# Substitutions in a helical minibinder against a Lactiplantibacillus transcription regulator

A tryptophan sits among the aliphatic side chains of a largely helical site on this target, a transcription regulator from Lactiplantibacillus (possibly a single domain of it). A 69-residue minibinder lays two helices across the site.

Target sequence: MQQPISYVLDIMHLERDLKRLTSRWATTTGLKLNELRILVYVQQHPGVQIGEVATALTVAKASLAQNIGTLIDNGWLSSQPLQHDRRLRVLTLTPKGDEWMEKVDNQLEASLSTKPAQNLADRLNTLQV

Starting binder: SSLLEMFVAAWSKADKLRETAEEILEEMEKSGGGDEETEKKIEKIMKYLKKYLQKLIKILKELFKKAKK

This is the structural model for those sequences.
């Protein structure tokens, strides 16, 4: 069985390598991880209630509310009252969000072709777990 | 998009695993006294880390394979 420090080092190295990939991408898009998680979920579930997003993503409601507010302010999401219970709010992607989601795979493919991404891919083949 | 979904899932798992790895480091500092309860806690956390690290590696390999197409 591997020693605890060996597993910790492997995880920290993987997280750092993924973070390097995202730093280039985050600068270009302005989107952070939890914002991306929300966009992906809403794209898959148009009209989802905000409370359901908190449960699905296992995030604190306060943090979610802040992230959703930012996404609305920056034009990624739209929030509307639920037709039959106007105290509840539902989310959809804006046209900007829909258009970006259609293009994002090409942008991600470019990020995954960088030297840091190839170093990560090579490391995956040598890890002992 | 399935590529973005895989990337975000992998990144989320890596971030969560980093948090758990930091918990192990904290527990190891406590075990400066070497008590049995702390060692059992570390062993339990290590089983979870190994399991989820294996899953993360598999997802990442699949992600890179998909991105080449």
């Amino acid at each position: 069985m591997q020693q605890p420090i060996s597993y910790v080092l492997d995880i920290m190295h993987l997280e750092r390598d993924l973070k390097r990939l995202t730093s280039r991408w985050a600068t270009t898009t302005g989107l952070k991880l939890n914002e991306l998680r929300i966009l992906v979920y809403v794209q898959q579930h148009p009209g989802v209630q905000i409370g359901e997003v908190a449960t699905a993503l296992t995030v604190a409601k306060a943090s979610l509310a802040q992230n959703i507010g930012t996404l609305i302010d920056n034009g990624w999401l739209s929030s509307q009252p639920l037709q039959h219970d106007r105290r509840l709010r539902v989310l959809t992607l804006t046209p900007k969000g829909d258009e970006w989601m259609e293009k994002v795979d090409n942008q991600l493919e470019a990020s995954l072709s960088t030297k840091p991404a190839q170093n990560l891919a090579d490391r995956l083949n040598t890890l002992q777990v | 998009s399935s590529l973005l979904e895989m990337f975000v899932a992998a990144w989320s798992k890596a971030d969560k695993l980093r948090e758990t790895a930091e918990e192990i480091l904290e527990e190891m500092e406590k075990s400066g006294g070497g008590d049995e309860e702390t060692e059992k806690k570390i062993e339990k956390i290590m089983k979870y880390l190994k399991k989820y690290l294996q899953k993360l590696i598999k997802i990442l390999k699949e992600l890179f394979k998909k991105a080449k197409k």

All structures here are computed, and so is every verdict on whether a change strengthens, weakens or maintains binding; nothing is measured. Each round makes a substitution in the template, meaning the best binder so far, and compares the variant with it.

## Round 1: A67V

I read A67V as a non-event for predicted binding. Binder A67, at the end of helix 2, rests on target L112. Valine keeps that contact and also reaches target E109, but the extra bulk brings no evident benefit. The starting design remains the template.

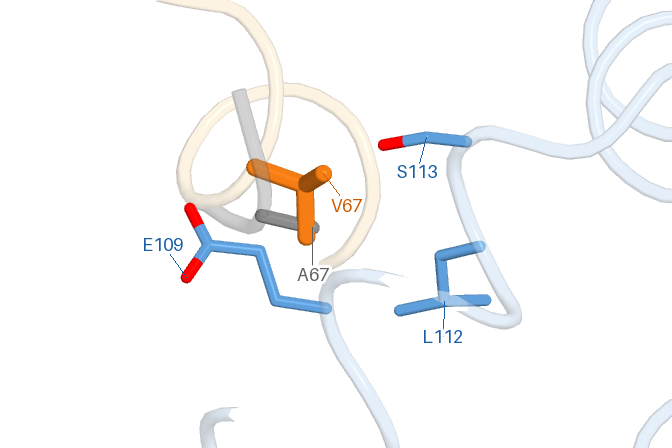
A67V beside target E109, L112 and S113, with the old side chain in gray, the new one in orange and target residues in blue. The close-ups each come from a single predicted structure, whose polar contacts are dashed; the discussion ignores those that don't recur across predictions.

## Round 2: L4G

For the L4G variant, predicted affinity falls. Binder L4, early in helix 1, sits in a hydrophobic pocket formed by target W25, V40, W100, M101 and V104. Glycine retains the backbone hydrogen bond to target D105 but gives up all of that packing. The vacated pocket probably explains the loss, and leucine stays.

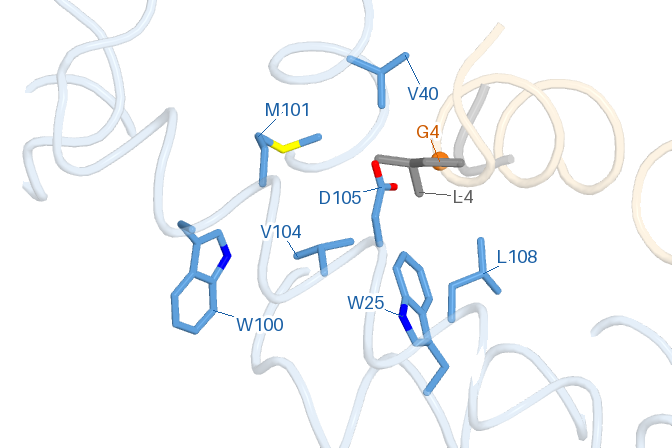
L4G with target W25, V40, W100, M101, V104 and D105.

## Round 3: L4F

With L4F, the binder is predicted to rank above the template. Phenylalanine preserves leucine's contacts and extends to target L36. Nearby, binder V8 picks up target V40 as binder E5 lets go of it, and farther off the salt bridge from binder R18 to target E15 disappears. Taken with the glycine result, this suggests that the tryptophan-lined pocket rewards fuller occupation. L4F enters the template.

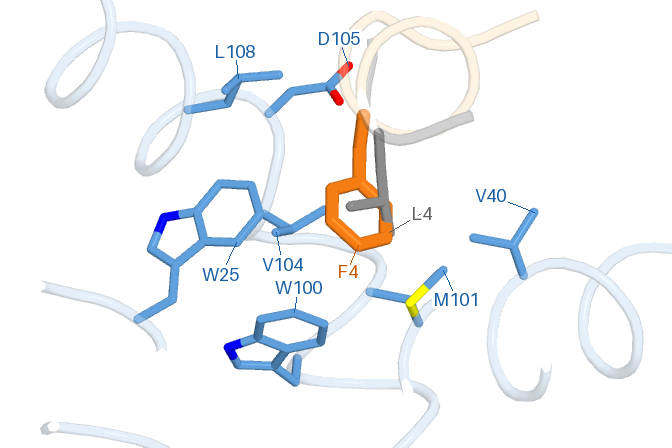
L4F among target W25, V40, W100, M101 and V104.

## Round 4: K47M

K47M yields a binder expected to grip the target about as firmly as the template does. Neither lysine nor methionine at this helix 2 position makes a lasting contact with the target, which may be why removing the charge matters so little. The template keeps K47.

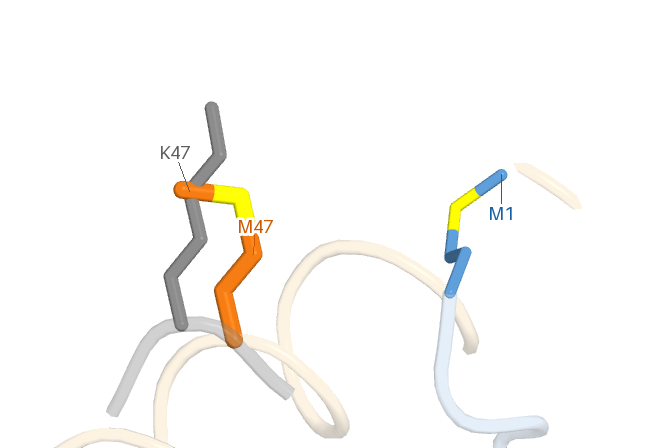
K47M shown with target M1.

## Round 5: A10W

The binder bearing A10W is predicted to engage the target far less tightly than the template. In helix 1, binder A10 only grazes target L18, whereas tryptophan packs against it. However, binder F7, W11 and A14 lose their contacts with target L21, T22 and E15, respectively. My inference is that the indole crowds its neighbours out of place, which gains elsewhere do not offset. Alanine stays.

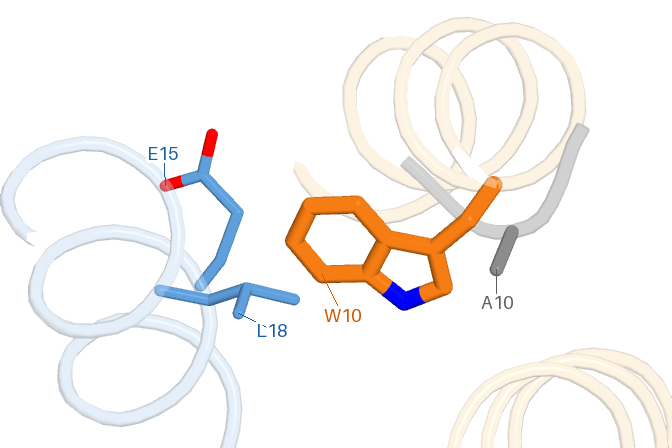
A10W next to target E15 and L18.

## Round 6: L60R

As I see it, L60R is a large loss for predicted binding. Binder L60, in helix 2, nestles against target L14, L18 and L124. The arginine variant cannot be placed on the target with confidence, so its contacts are unknown. Burying a charge among leucines is costly and is the plausible cause. L60 is retained.

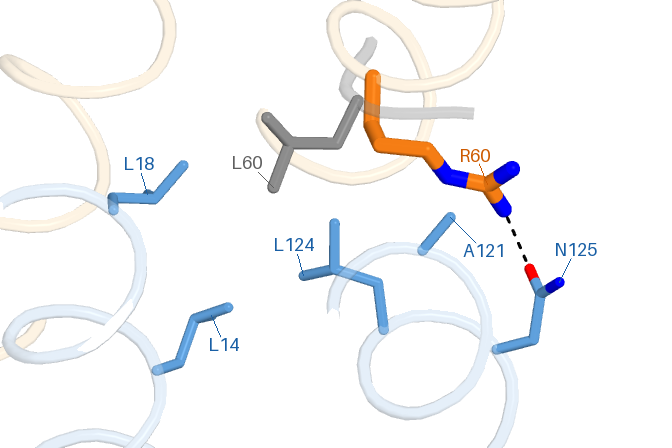
L60R with target L14, L18, A121, L124 and N125.

## Round 7: S2T

Computed affinity rises for the S2T variant. Binder position 2 lies in the loop before helix 1, where serine and threonine alike merely brush target D105. Elsewhere, binder E5 regains target V40, and binder W11 forms a hydrogen bond to target E15. The local contacts do not explain the gain, though threonine might subtly reposition the start of the helix. The template now carries S2T + L4F.

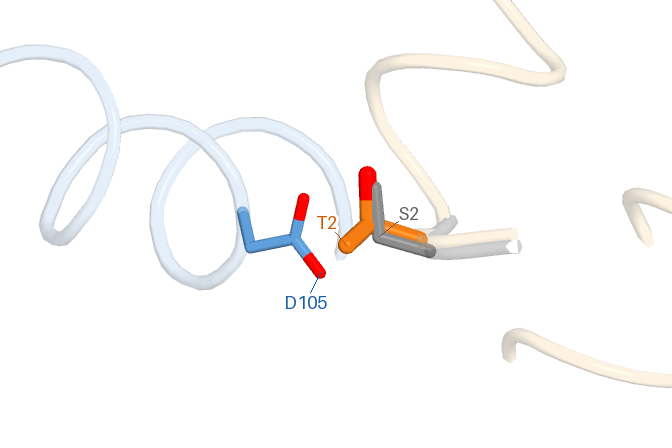
S2T near target D105.

## Round 8: E5A

With E5A, the predictions place the binder below the template. Binder E5, in helix 1, lays its side chain against target V40 and hydrogen-bonds to target Q44. Alanine scarcely reaches either. A new hydrogen bond from binder S1 to target Q43 apparently does not make up for this, and glutamate stays.

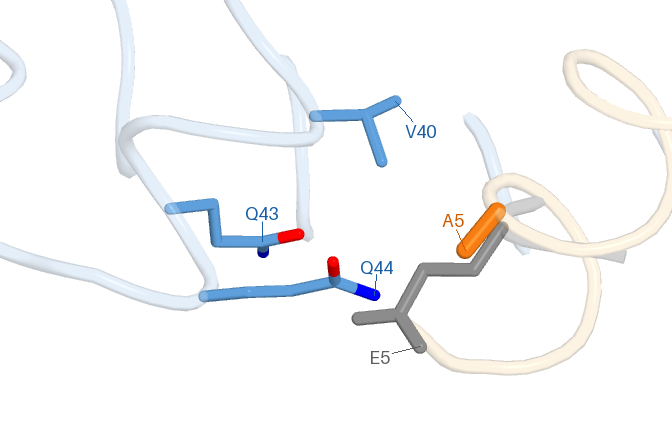
E5A facing target V40, Q43 and Q44.

## Round 9: L3A

L3A gives a binder with a much weaker predicted grip than the template. Binder L3, at the start of helix 1, covers target L108, E109 and L112. Alanine keeps only the backbone hydrogen bond to target D105. As at position 4, that bond seems insufficient once the hydrophobic side chain is gone. The template keeps L3.

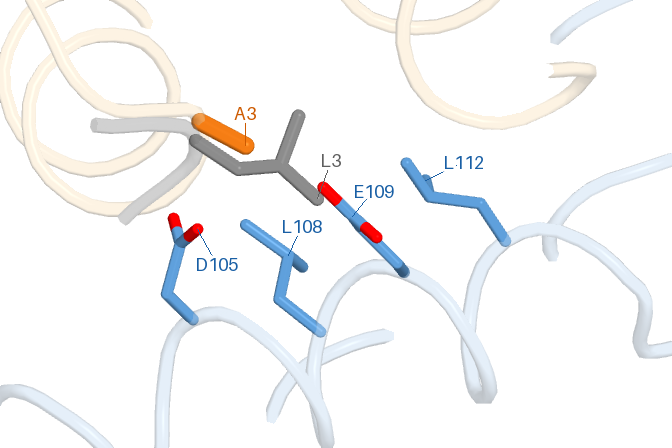
L3A alongside target D105, L108, E109 and L112.

## Round 10: W11M

The W11M binder is modelled as engaging the target less tightly than the template. Binder W11, in helix 1, spans target L18, K19, T22, L33 and L36 and hydrogen-bonds to target E15. Methionine holds on to only L18, K19 and L33. Binder L3 also loses target L112 and its bond to target D105, and binder F7 loses target L18, so the cost may extend along the helix. Tryptophan stays.

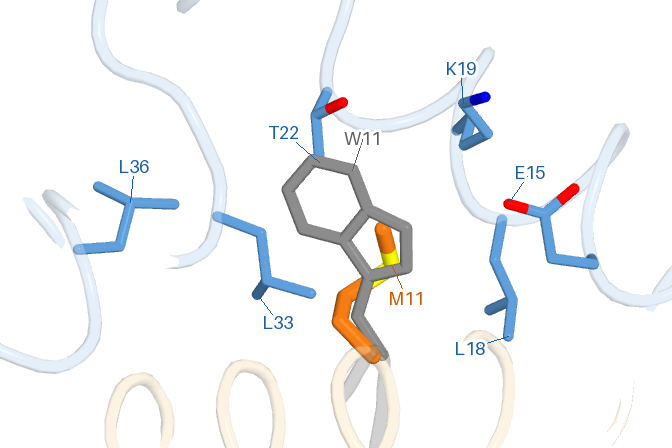
W11M with target E15, L18, K19, T22, L33 and L36.

## Round 11: W11L

To my eye, W11L leaves predicted binding essentially unchanged. Leucine touches the same target residues as methionine, L18, K19 and L33, so neither the indole's wider reach nor its hydrogen bond appears essential. Unlike methionine, leucine leaves the binder's other contacts intact, perhaps because its branched, less flexible side chain seats better. With no gain, the template keeps W11.

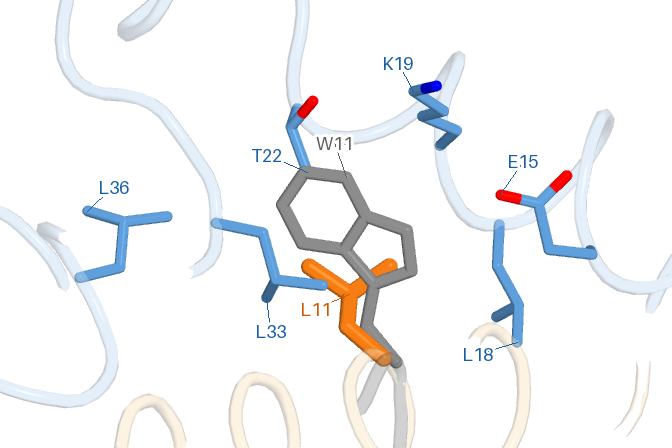
W11L with target E15, L18, K19, T22, L33 and L36.

## Round 12: A67G

For A67G, expected affinity drops relative to the template. Glycine all but loses alanine's contact with target L112, and binder L3 slips off that same leucine. Since valine is tolerated here, the position seems to need just a small nonpolar side chain; glycine may also loosen the end of the helix. A67 stays.

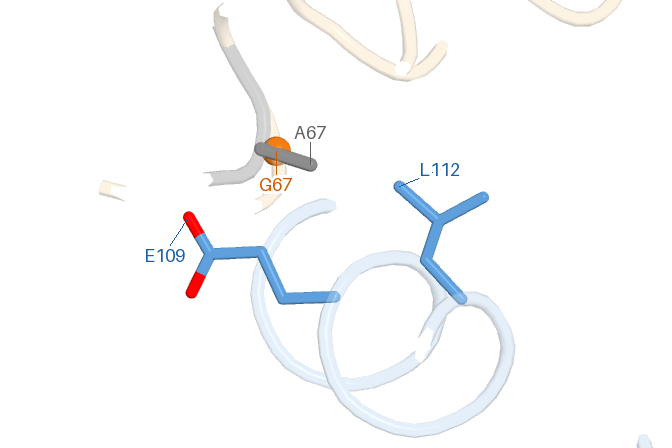
A67G beside target E109 and L112.

## Round 13: F7V

With F7V, the binder's predicted rank is far below the template's. Binder F7, in helix 1, lies against target L18, L21, T22, W25 and L108. Valine reaches only L108, and binder W11 also loses its contacts with target E15 and K19. A short, branched side chain probably leaves a cavity where the ring sat. F7 is retained.

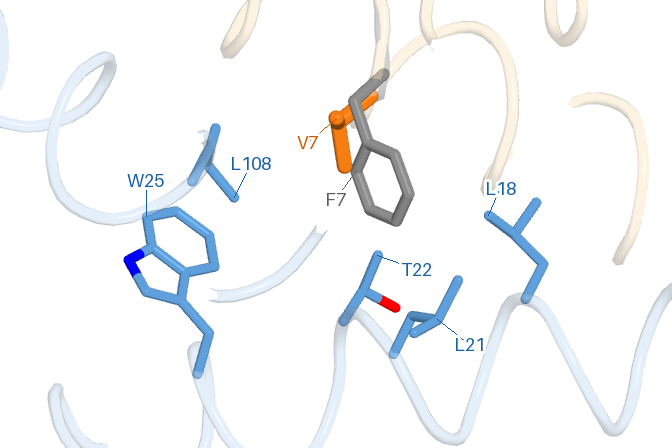
F7V among target L18, L21, T22, W25 and L108.

## Round 14: E5G

E5G produces a binder predicted to hold the target less firmly than the template. Glycine forfeits the hydrogen bond to target Q44 and hardly touches target V40. Alanine, a good helix former, also loses ground here, so the missing glutamate contacts are a likelier shared cause than backbone flexibility. The template is unchanged.

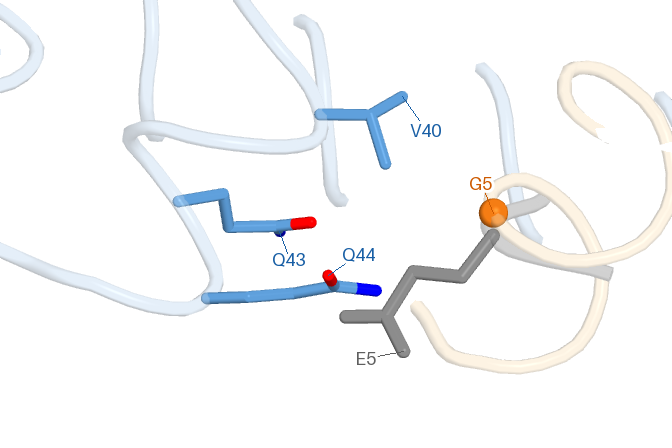
E5G facing target V40, Q43 and Q44.

## Round 15: I24M

The binder carrying I24M is expected to engage the target more loosely than the template. Binder I24, late in helix 1, packs against target V8, while methionine contacts target P4 instead. Binder I42 loses P4, and binder A21 loses target I11. The longer side chain may disturb the fit around the target's first helix, even though it is still hydrophobic. Isoleucine stays.

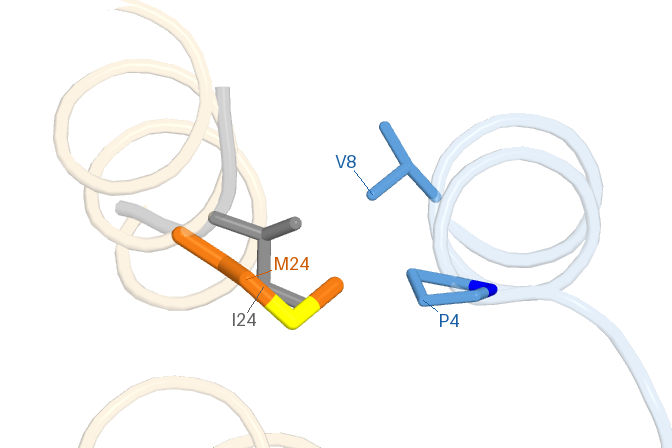
I24M near target P4 and V8.

## Round 16: F64L

My reading is that F64L makes little difference to predicted binding. Binder F64, in helix 2, touches target L112, A117, L120, A121 and L124. Leucine keeps only L120 and A121, and a few contacts elsewhere lapse too. The contacts do not explain the level result, although binder neighbours L60, L63 and A67 may cover enough of this patch. F64 stays in the template.

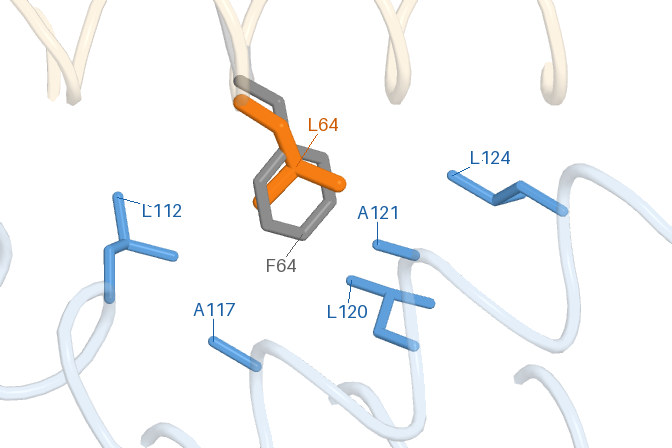
F64L with target L112, A117, L120, A121 and L124.

## The resulting binder

The best design overall is S2T + L4F. It is predicted to bind far better than the starting design, and its interface is modelled with confidence.

Final binder: STLFEMFVAAWSKADKLRETAEEILEEMEKSGGGDEETEKKIEKIMKYLKKYLQKLIKILKELFKKAKK

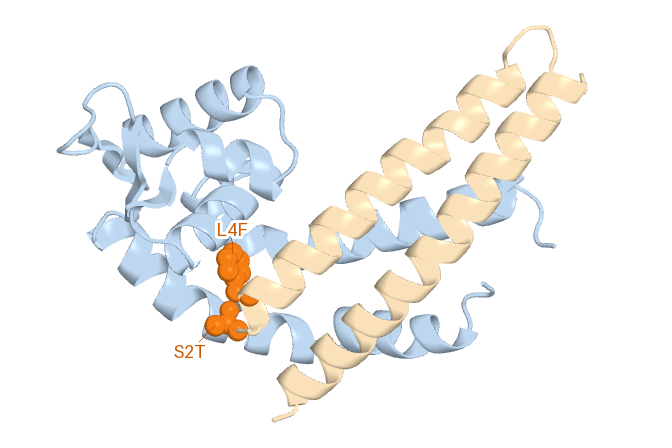
The whole final complex, with the target in pale blue, the binder in pale orange and the side chains changed by S2T + L4F as orange spheres.

## What this target wants from a binder

The predictions favor substantial hydrophobic side chains at the start of binder helix 1. Position 3 wants leucine over target L108 and L112. Position 4 does best with phenylalanine in the pocket lined by target W25 and W100, and position 7 wants its aromatic ring against target L21 and W25. On helix 2, the predictions favor leucine at position 60, facing target L14, L18 and L124.

Around this core, they favor glutamate at binder position 5 to reach target V40 and Q44, isoleucine at 24 against target V8, and threonine at 2, for reasons that remain unclear. There is some latitude elsewhere in the binder: tryptophan or leucine at 11, phenylalanine or leucine at 64, alanine or valine at 67, and lysine or methionine at 47.

The predictions argue against trimming binder positions 3, 4, 5 or 7, and against tryptophan at 10, arginine at 60, methionine at 11 or 24, and glycine at 67. Added bulk appears to help only where the target has a pocket to receive it.